# A nanobody against a Theileria orientalis protein, edit by edit

## The starting design and how it sits

Our starting design is a nanobody aimed at the ribosomal protein/NADH dehydrogenase domain-containing protein of Theileria orientalis. Nothing here comes from experiment: the structures and the effects on binding are all computed.

The target, possibly one domain of the protein: MIHPRRLDRIIHASPLSLKYISKVTLRFSNENKLAKSFVRDYFPLMAHENPHIQFHNKCVENKPEHCVIHLEDGSSRVFNLRFYLYPQQLMQRILDLNDD

The starting nanobody, numbered sequentially along its chain: DVQLVESGGGSVQAGGSLRLSCAASGKTLSILAMGWFRQAPGKEREGVAAGFTSADETYYADSVKGRFTVSLDNAENTVYLQMNSLKPEDTALYYCAAATDFDGSLLEPSEYDYWGQGTQVTVSS

Predicted complex (target, then binder):
């Protein structure tokens, strides 16, 4: 796993190409700082060159907390937020879907 | 669209086991989650067990934890329900369901877009 600071530098080095994604939904509790940070910092980055993506977030209580990525081929991927310490890790998982 | 076909229902004595299967066909790539629901006469449809197709996460109603196991075979687009230590209270029409999006609990019927016709499970004392 790449260190979060180095990963963040890599992500910001060039515009994100996310043509394979159609919708991103994040469901998290108000106490989830990773998810709040992801919405604040990464949703704008993802949207910048990708106007086709729909973004949704929802505050939930009594978990579980998830990121749901809908792909342009109609499939979906579900990431449980409990497995991540840093928002950059979640972003890397989303970027890895391009290789699927 | 997605079609769901259940099988494996039947009659069994209390303490017995049954294994339900549900095969999905059609636009199966769109399926995010699959689950099992049941409805006994005079009662509302309730969630039994469910899981995501892309994550190793499963959820169970408290009444079936430790006795029932849900499993998904993504290659075959099939969900199974292994029902052990069956009780007369488990008697119900069991439905398979599939969801293309998720906005809450996988055990809530309102989360599911596609439904099978159901398979009867009868547990005699």
């Amino acid at each position: 796993m790449i260190h979060p600071r180095r990963l963040d530098r890599i992500i910001h080095a060039s515009p994100l190409s996310l043509k394979y994604i159609s919708k991103v939904t994040l469901r998290f509790s108000n106490e989830n700082k990773l998810a709040k940070s992801f919405v604040r910092d990464y949703f704008p980055l993802m949207a910048h060159e990708n106007p086709h993506i729909q973004f949704h977030n929802k505050c939930v209580e009594n978990k579980p907390e998830h990121c749901v990525i809908h792909l342009e081929d109609g499939s979906s991927r579900v990431f449980n937020l409990r497995f991540y310490l840093y928002p950059q890790q979640l972003m890397q998982r989303i970027l890895d879907l391009n290789d699927d | 669209d997605v079609q769901l076909v259940e099988s494996g229902g039947g009659s069994v004595q209390a303490g017995g086991s049954l294994r339900l299967s549900c095969a999905a066909s059609g636009k199966t790539l769109s399926i995010l989650a699959m689950g099992w629901f049941r409805q006994a006469p005079g009662k509302e449809r309730e969630g039994v067990a469910a899981g995501f197709t892309s994550a190793d996460e499963t959820y169970y109603a408290d009444s079936v934890k430790g006795r029932f196991t849900v499993s998904l075979d993504n290659a075959e687009n099939t969900v199974y329900l292994q029902m052990n230590s069956l009780k007369p209270e488990d008697t119900a029409l069991y439905y398979c369901a599939a969801a293309t999006d998720f906005d809450g609990s996988l055990l809530e019927p309102s989360e599911y877009d596609y439904w099978g016709q159901g398979t009867q499970v009868t547990v005699s004392s």

The binder lies across the target's strands and adjoining loops. In CDR1, Leu29 rests against target Asp73 and Ser75, and Leu32 against Ser76 and Val78. In CDR2, Phe52 covers target His66 and Val78, Ser54 meets Arg77 and the Val78 backbone, Glu57 hydrogen-bonds to His66 and Asn80, and Tyr59 leans on Pro64. In CDR3, Asp101 engages target Lys23 and His70, Phe102 lies along Arg27, and Asp103 forms salt bridges with Arg27 and Lys58.

Each mutant is made from, and compared with, the best design so far, which we call the template.

## CDR2 and the surface around target Val78

Q: Following S30T+F52W+D103L, how does the binder compare with the template?

A: It is predicted to bind far worse, with no reliable placement on the target. Ser30 only grazes target Gly74, but tryptophan may crowd Phe52's spot over His66 and Val78, and leucine cannot make Asp103's salt bridges. We cannot divide the blame.

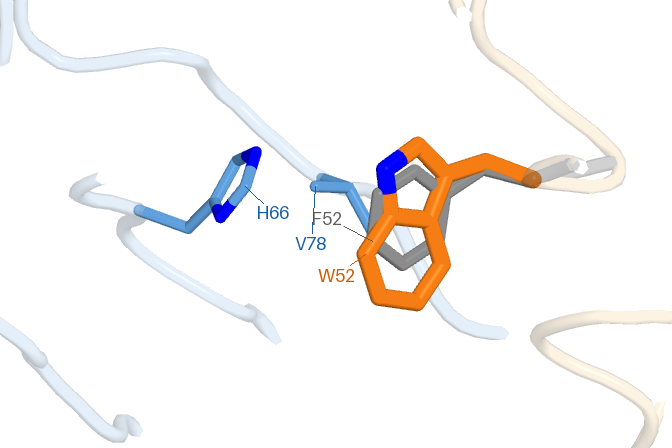
F52W, overlaid on the template's pose near target His66 and Val78, with the old side chain gray, the new one orange and target residues blue. The close-ups each come from a single predicted structure, whose polar contacts are dashed; a bond that most other predictions lack is treated as absent in the text.

Q: Does A55L weaken or strengthen association with the target?

A: It strengthens it in the prediction. Ala55 hardly reaches target Val78, whereas leucine settles against it. That hydrophobic contact apparently outweighs looser packing of Glu57 against target His66 and Asp101 against His70. This mutant becomes the template.

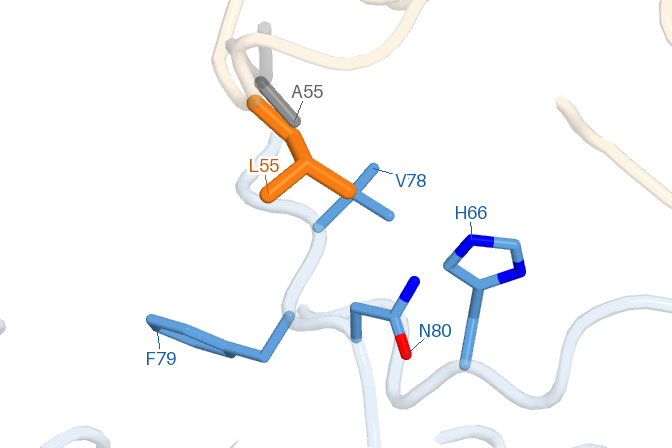
A55L beside target His66, Val78 and Asn80.

Q: Is it true that L55N+T100L+G104W would leave binding unaffected?

A: No, predicted binding rises. Asn55 trades leucine's packing for a hydrogen bond to the target's Val78 backbone, and Trp104 reaches Lys63, where glycine had no lasting contact. Leu100, like threonine, merely brushes target His70. Glu57 regains its packing against His66, while Asp101 loses its hydrogen bond to His70. No edit can claim the gain alone, and all three carry forward.

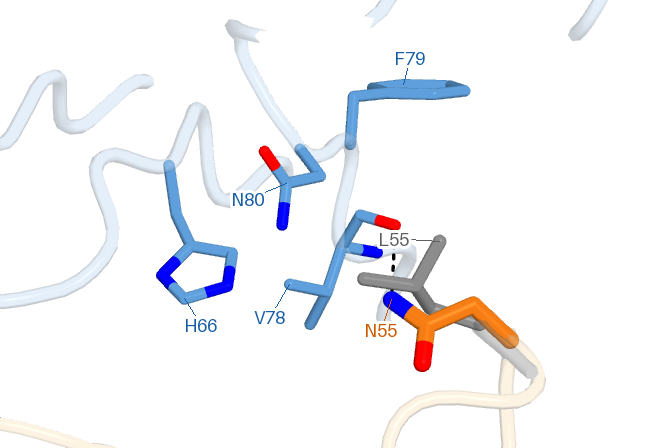
L55N beside target Val78 and Asn80.

Q: After S54K+E57T, how does the binder compare with the template?

A: Computed binding is far worse, and no convincing complex forms. Lysine puts a positive charge beside target Arg77, where little Ser54 bonded to the Val78 backbone. Threonine is probably too short for Glu57's bonds to His66 and Asn80. Either could be responsible.

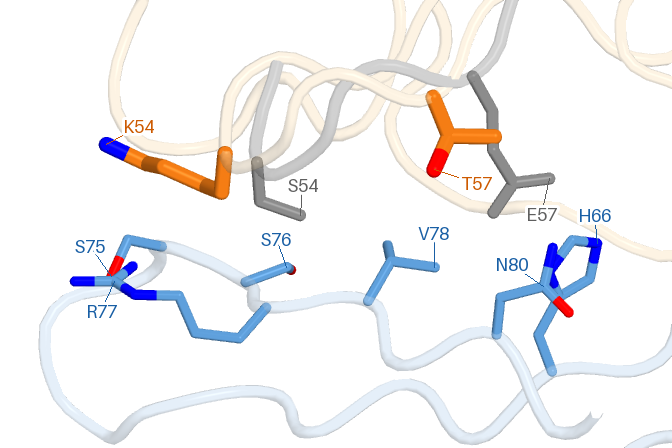
S54K+E57T near target His66, Arg77, Val78 and Asn80.

Q: Does N55A+E57D weaken or strengthen the association?

A: It is predicted to weaken it greatly, leaving the pose uncertain. Alanine gives up Asn55's bond to the target backbone, and aspartate keeps Glu57's charge on a shorter arm. Since the starting design docks with Ala55, suspicion falls more on Asp57.

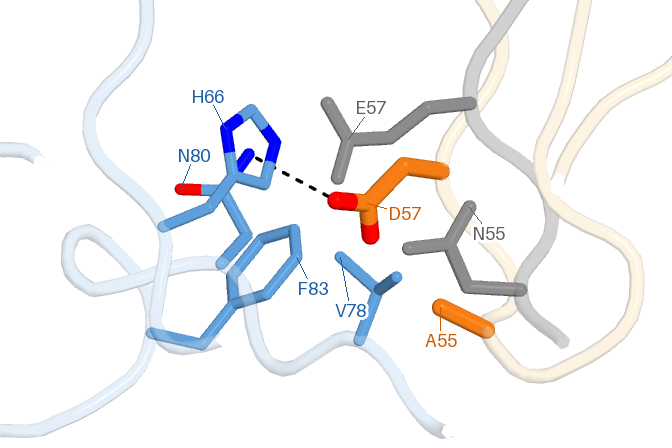
N55A+E57D near target His66, Val78 and Asn80.

## CDR1 and the CDR3 loop

Q: Is it true that I31F would leave binding unaffected?

A: No, modelled binding drops sharply. Ile31 only skims target Ser76, and phenylalanine makes no persistent contact. So small a contact change does not explain the loss; perhaps the ring disturbs the shape of CDR1.

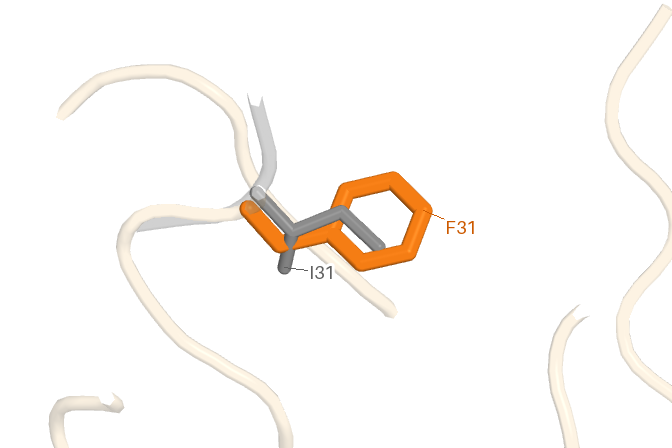
I31F, with no target residue close enough to be drawn.

Q: Following D103E, how does the binder compare with the template?

A: It is expected to bind comparably. The salt bridge to target Lys58 goes, but Glu103 makes a backbone hydrogen bond with Arg27, and Phe102 gains contact with Val68. These changes seem to cancel, and the template keeps Asp103.

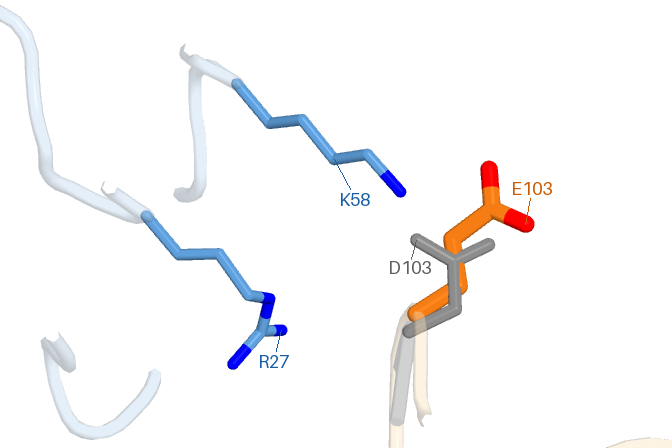
D103E beside target Arg27 and Lys58.

Q: Does S30G+L32S+S54N weaken or strengthen the association?

A: The prediction is a large weakening, without a dependable pose. Serine removes Leu32's hydrophobic cover of target Val78, asparagine enlarges Ser54 beside Arg77, and glycine may loosen CDR1. Their effects cannot be separated.

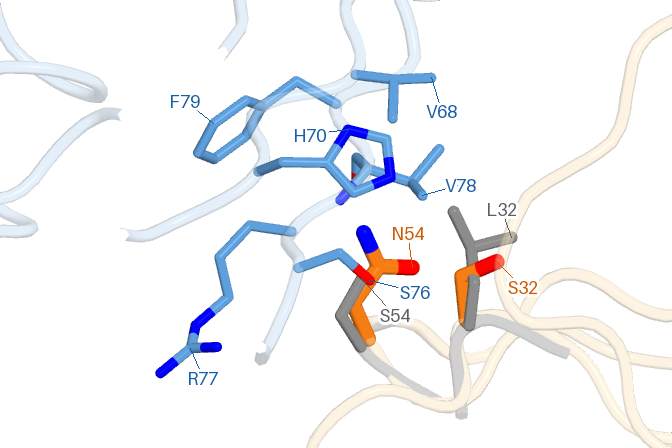
L32S+S54N, overlaid on the template's pose near target Ser76, Arg77 and Val78.

Q: Is it true that F102W+W104Y would leave binding unaffected?

A: No, computed binding rises. Trp102 keeps phenylalanine's contacts with target Arg27 and His66, and its larger ring extends to Val68. Tyr104 lies against both Lys58 and Lys63 and adds a backbone hydrogen bond with Lys63. Aromatic faces suit the long hydrocarbon stems of these basic residues, which may explain the pair's gain. Asp103 acquires a backbone hydrogen bond with Lys58, though Asp101 loses its salt bridge to Lys23. Both edits join the template.

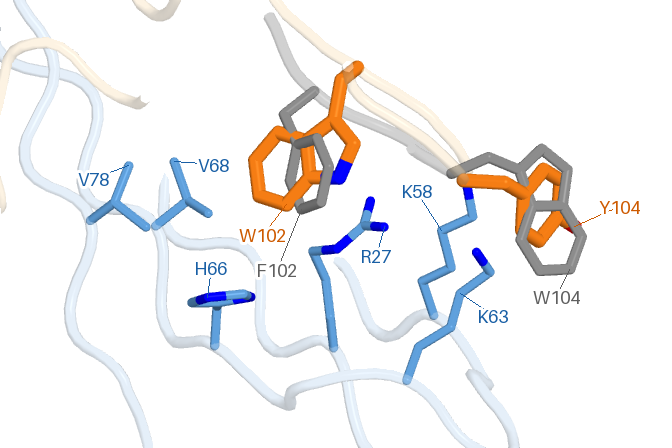
F102W+W104Y among target Arg27, Lys58, Lys63, His66 and Val68.

## The target's Lys63 to His66 stretch and its neighbours

Q: With L29F+E57S+Y104H, how does the binder compare with the template?

A: It is predicted to bind far worse and finds no settled position. Leu29 by now only brushes the target around Gly74. The likelier costs are serine's short reach toward His66 and Asn80, and histidine's smaller ring against Lys58 and Lys63.

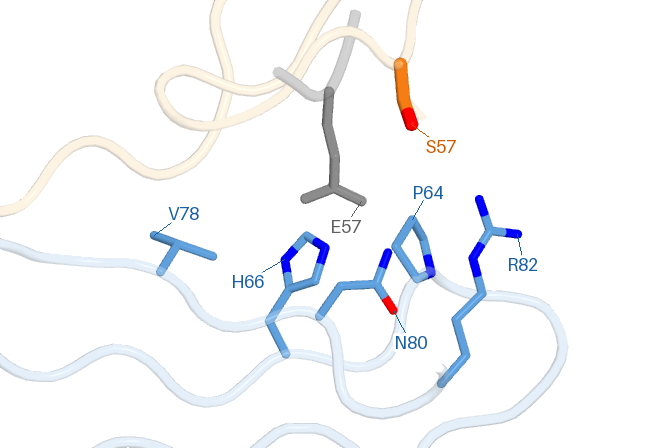
E57S near target His66 and Asn80.

Q: Does Y59W+D101N weaken or strengthen the association?

A: It weakens it greatly in the model. Trp59 rests against target Pro64 just as tyrosine does. Asn101 still grazes His70 but loses aspartate's charge and faint contact with Lys23. The contacts leave so large a loss unexplained.

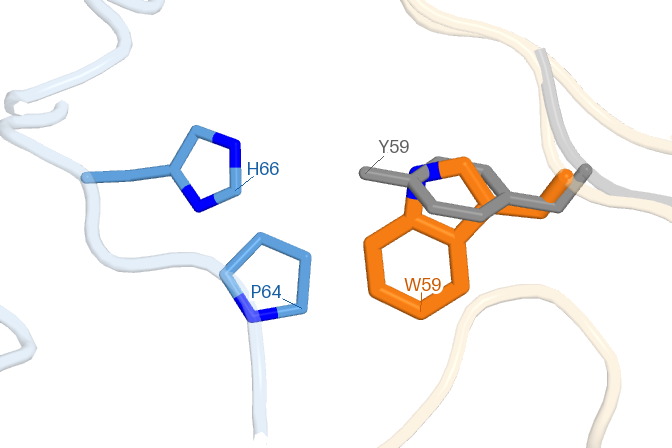
Y59W beside target Pro64 and His66.

Q: Is it true that E57D+Y59F+S105T would leave binding unaffected?

A: No, predicted binding falls steeply, and the pose is unresolved. These edits look mild: a shorter acid, a hydroxyl removed near target Pro64, a methyl added near Lys63. Yet Asp57 again accompanies a large loss, hinting that reach matters as well as charge.

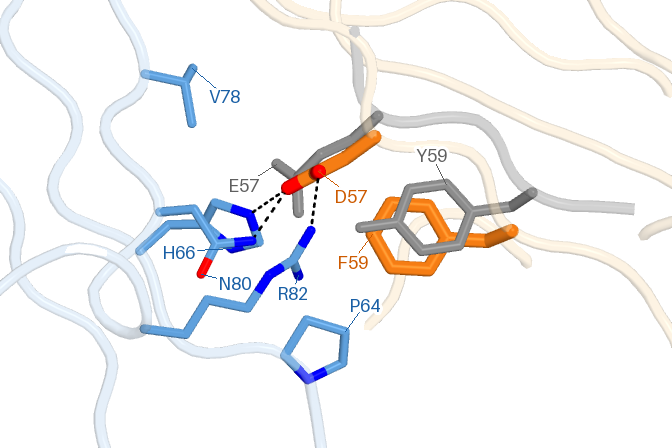
E57D+Y59F near target Pro64, His66 and Asn80.

## CDR3 and the target's lysines

Q: Following Y104L, how does the binder compare with the template?

A: Its computed binding is far worse. Leucine retains the backbone hydrogen bond with target Lys63 but loses the packing against Lys58 and Lys63, and Asp103's backbone bond with Lys58 goes too. This single edit suggests that the ring supplies something a hydrophobic chain does not.

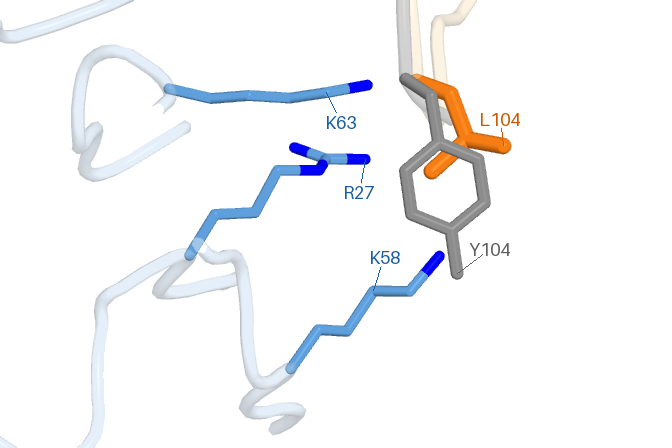
Y104L beside target Lys58 and Lys63.

Q: Does D101S weaken or strengthen the association?

A: It is predicted to weaken it greatly. Asp101 is only in fleeting contact with target Lys23 and His70, and serine loses even that. Farther off, Phe52 slips from His66 and Asp103 loses its backbone bond with Lys58. Aspartate may therefore steady the loop or offer useful charge near this basic surface.

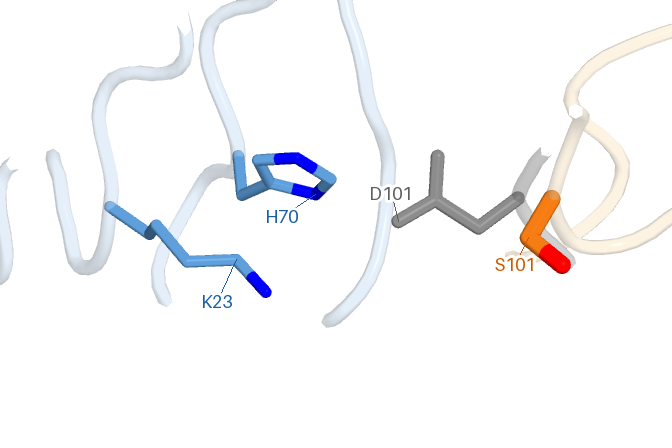
D101S near target Lys23 and His70.

## Along the target from Asp73 to Asn80

Q: Is it true that L32F+S54N+D101F would leave binding unaffected?

A: No, modelled binding drops heavily, with no trustworthy pose. Larger side chains replace Leu32 at target Val78 and Ser54 at Arg77, and Asp101's charge disappears. Crowding is plausible, but losing Asp101 is already costly by itself.

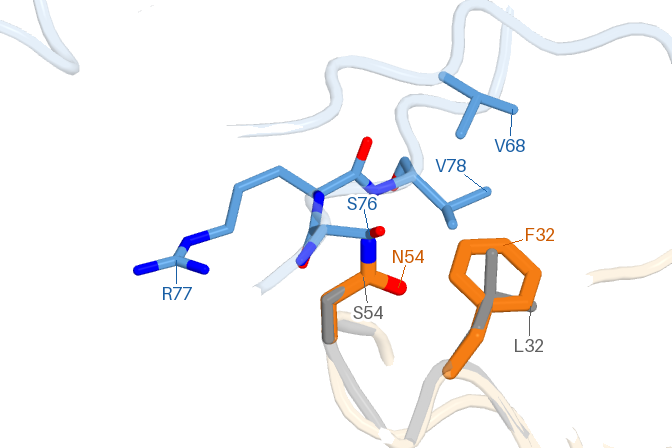
L32F+S54N, overlaid on the template's pose near target Arg77 and Val78.

Q: Following E57N, how does the binder compare with the template?

A: It is predicted to bind far worse and cannot be placed with confidence. Here position 57 is tested alone. Asparagine can hydrogen-bond, but it is shorter and uncharged, so it probably cannot span target His66 and Asn80 as glutamate does.

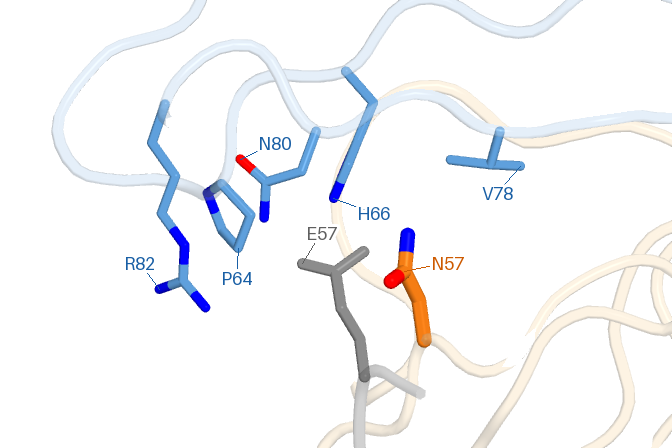
E57N near target His66 and Asn80.

Q: Does L29F weaken or strengthen the association?

A: Neither, by the prediction. Leucine skims target Asp73 through Ser76, while phenylalanine settles against Gly74 without evident benefit. The template keeps Leu29. This tolerance suggests that the loss with L29F+E57S+Y104H comes from the other edits.

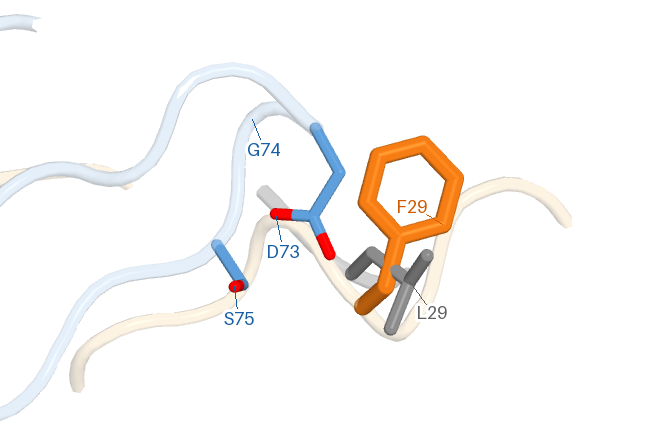
L29F beside target Asp73, Gly74 and Ser75.

Q: Is it true that L29T+E57R+D101Q would leave binding unaffected?

A: No, computed binding falls a long way, and no clear pose emerges. Thr29 changes a marginal contact, but arginine reverses the charge facing target His66 and Asn80, and glutamine neutralizes position 101. Both acids have already proved sensitive to single edits.

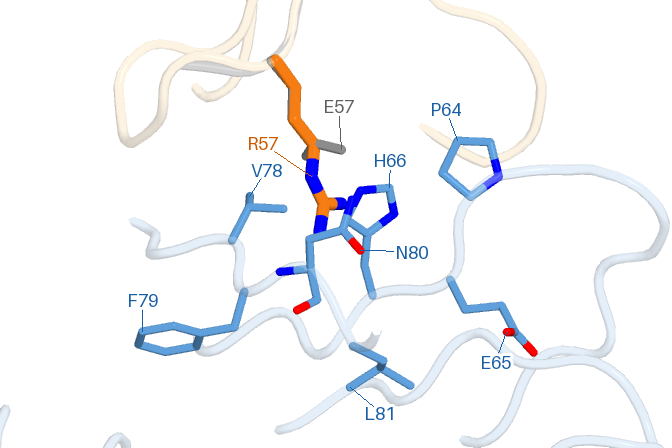
E57R, overlaid on the template's pose near target His66 and Asn80.

Q: Following S30T+F52G+D103E, how does the binder compare with the template?

A: It is expected to bind far worse, with its placement in doubt. Glycine strips away the ring covering target His66 and Val78, making it the leading suspect. Glu103 was tolerated on an earlier template, although Thr30 has never been tested alone.

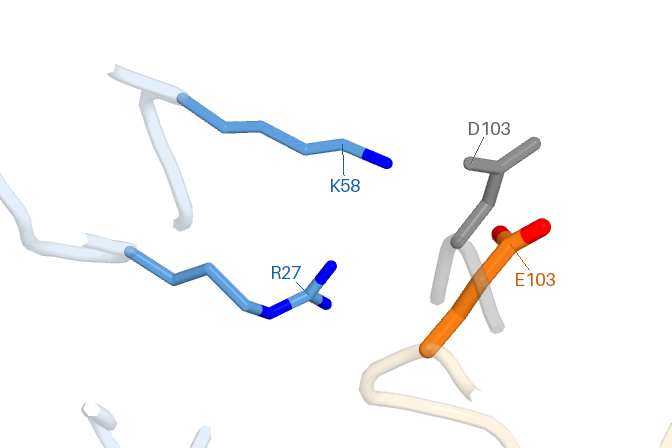
D103E, overlaid on the template's pose near target Arg27 and Lys58.

## What the target wants

The best design overall is the template established by F102W+W104Y. It differs from the start by A55N+T100L+F102W+G104Y, has a confidently modelled interface, and is predicted to bind far better.

Its sequence: DVQLVESGGGSVQAGGSLRLSCAASGKTLSILAMGWFRQAPGKEREGVAAGFTSNDETYYADSVKGRFTVSLDNAENTVYLQMNSLKPEDTALYYCAAALDWDYSLLEPSEYDYWGQGTQVTVSS

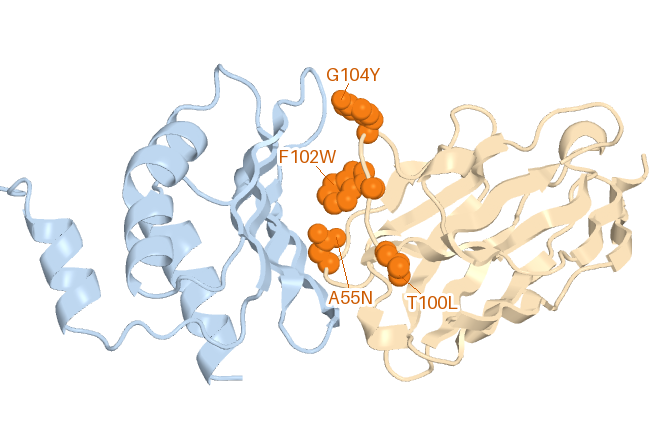
The final complex, with the target pale blue, the binder pale orange and side chains that differ from the start as orange spheres.

The predictions favor a binder that covers target Val78 with hydrophobic Leu32 and Phe52, and hydrogen-bonds to its backbone through small, polar Ser54 and Asn55. Tyr59 supplies a ring against target Pro64. Support for these choices is indirect, since it comes from contacts and combined edits.

Against target Arg27, Lys58 and Lys63, the predictions favor an acid between two aromatics: Trp102, Asp103 and Tyr104. Glutamate was tolerated at binder position 103, as is phenylalanine at 29.

Single edits give the firmest evidence for keeping the long acid Glu57 facing target His66 and Asn80, the ring of Tyr104, and both Asp101 and Ile31 despite their slight contacts. The predictions argue against shortening or neutralizing Glu57, removing Asp101's charge, putting leucine at 104 or adding a ring at 31. More tentatively, they favor avoiding changes of size at binder positions 32, 52 and 54.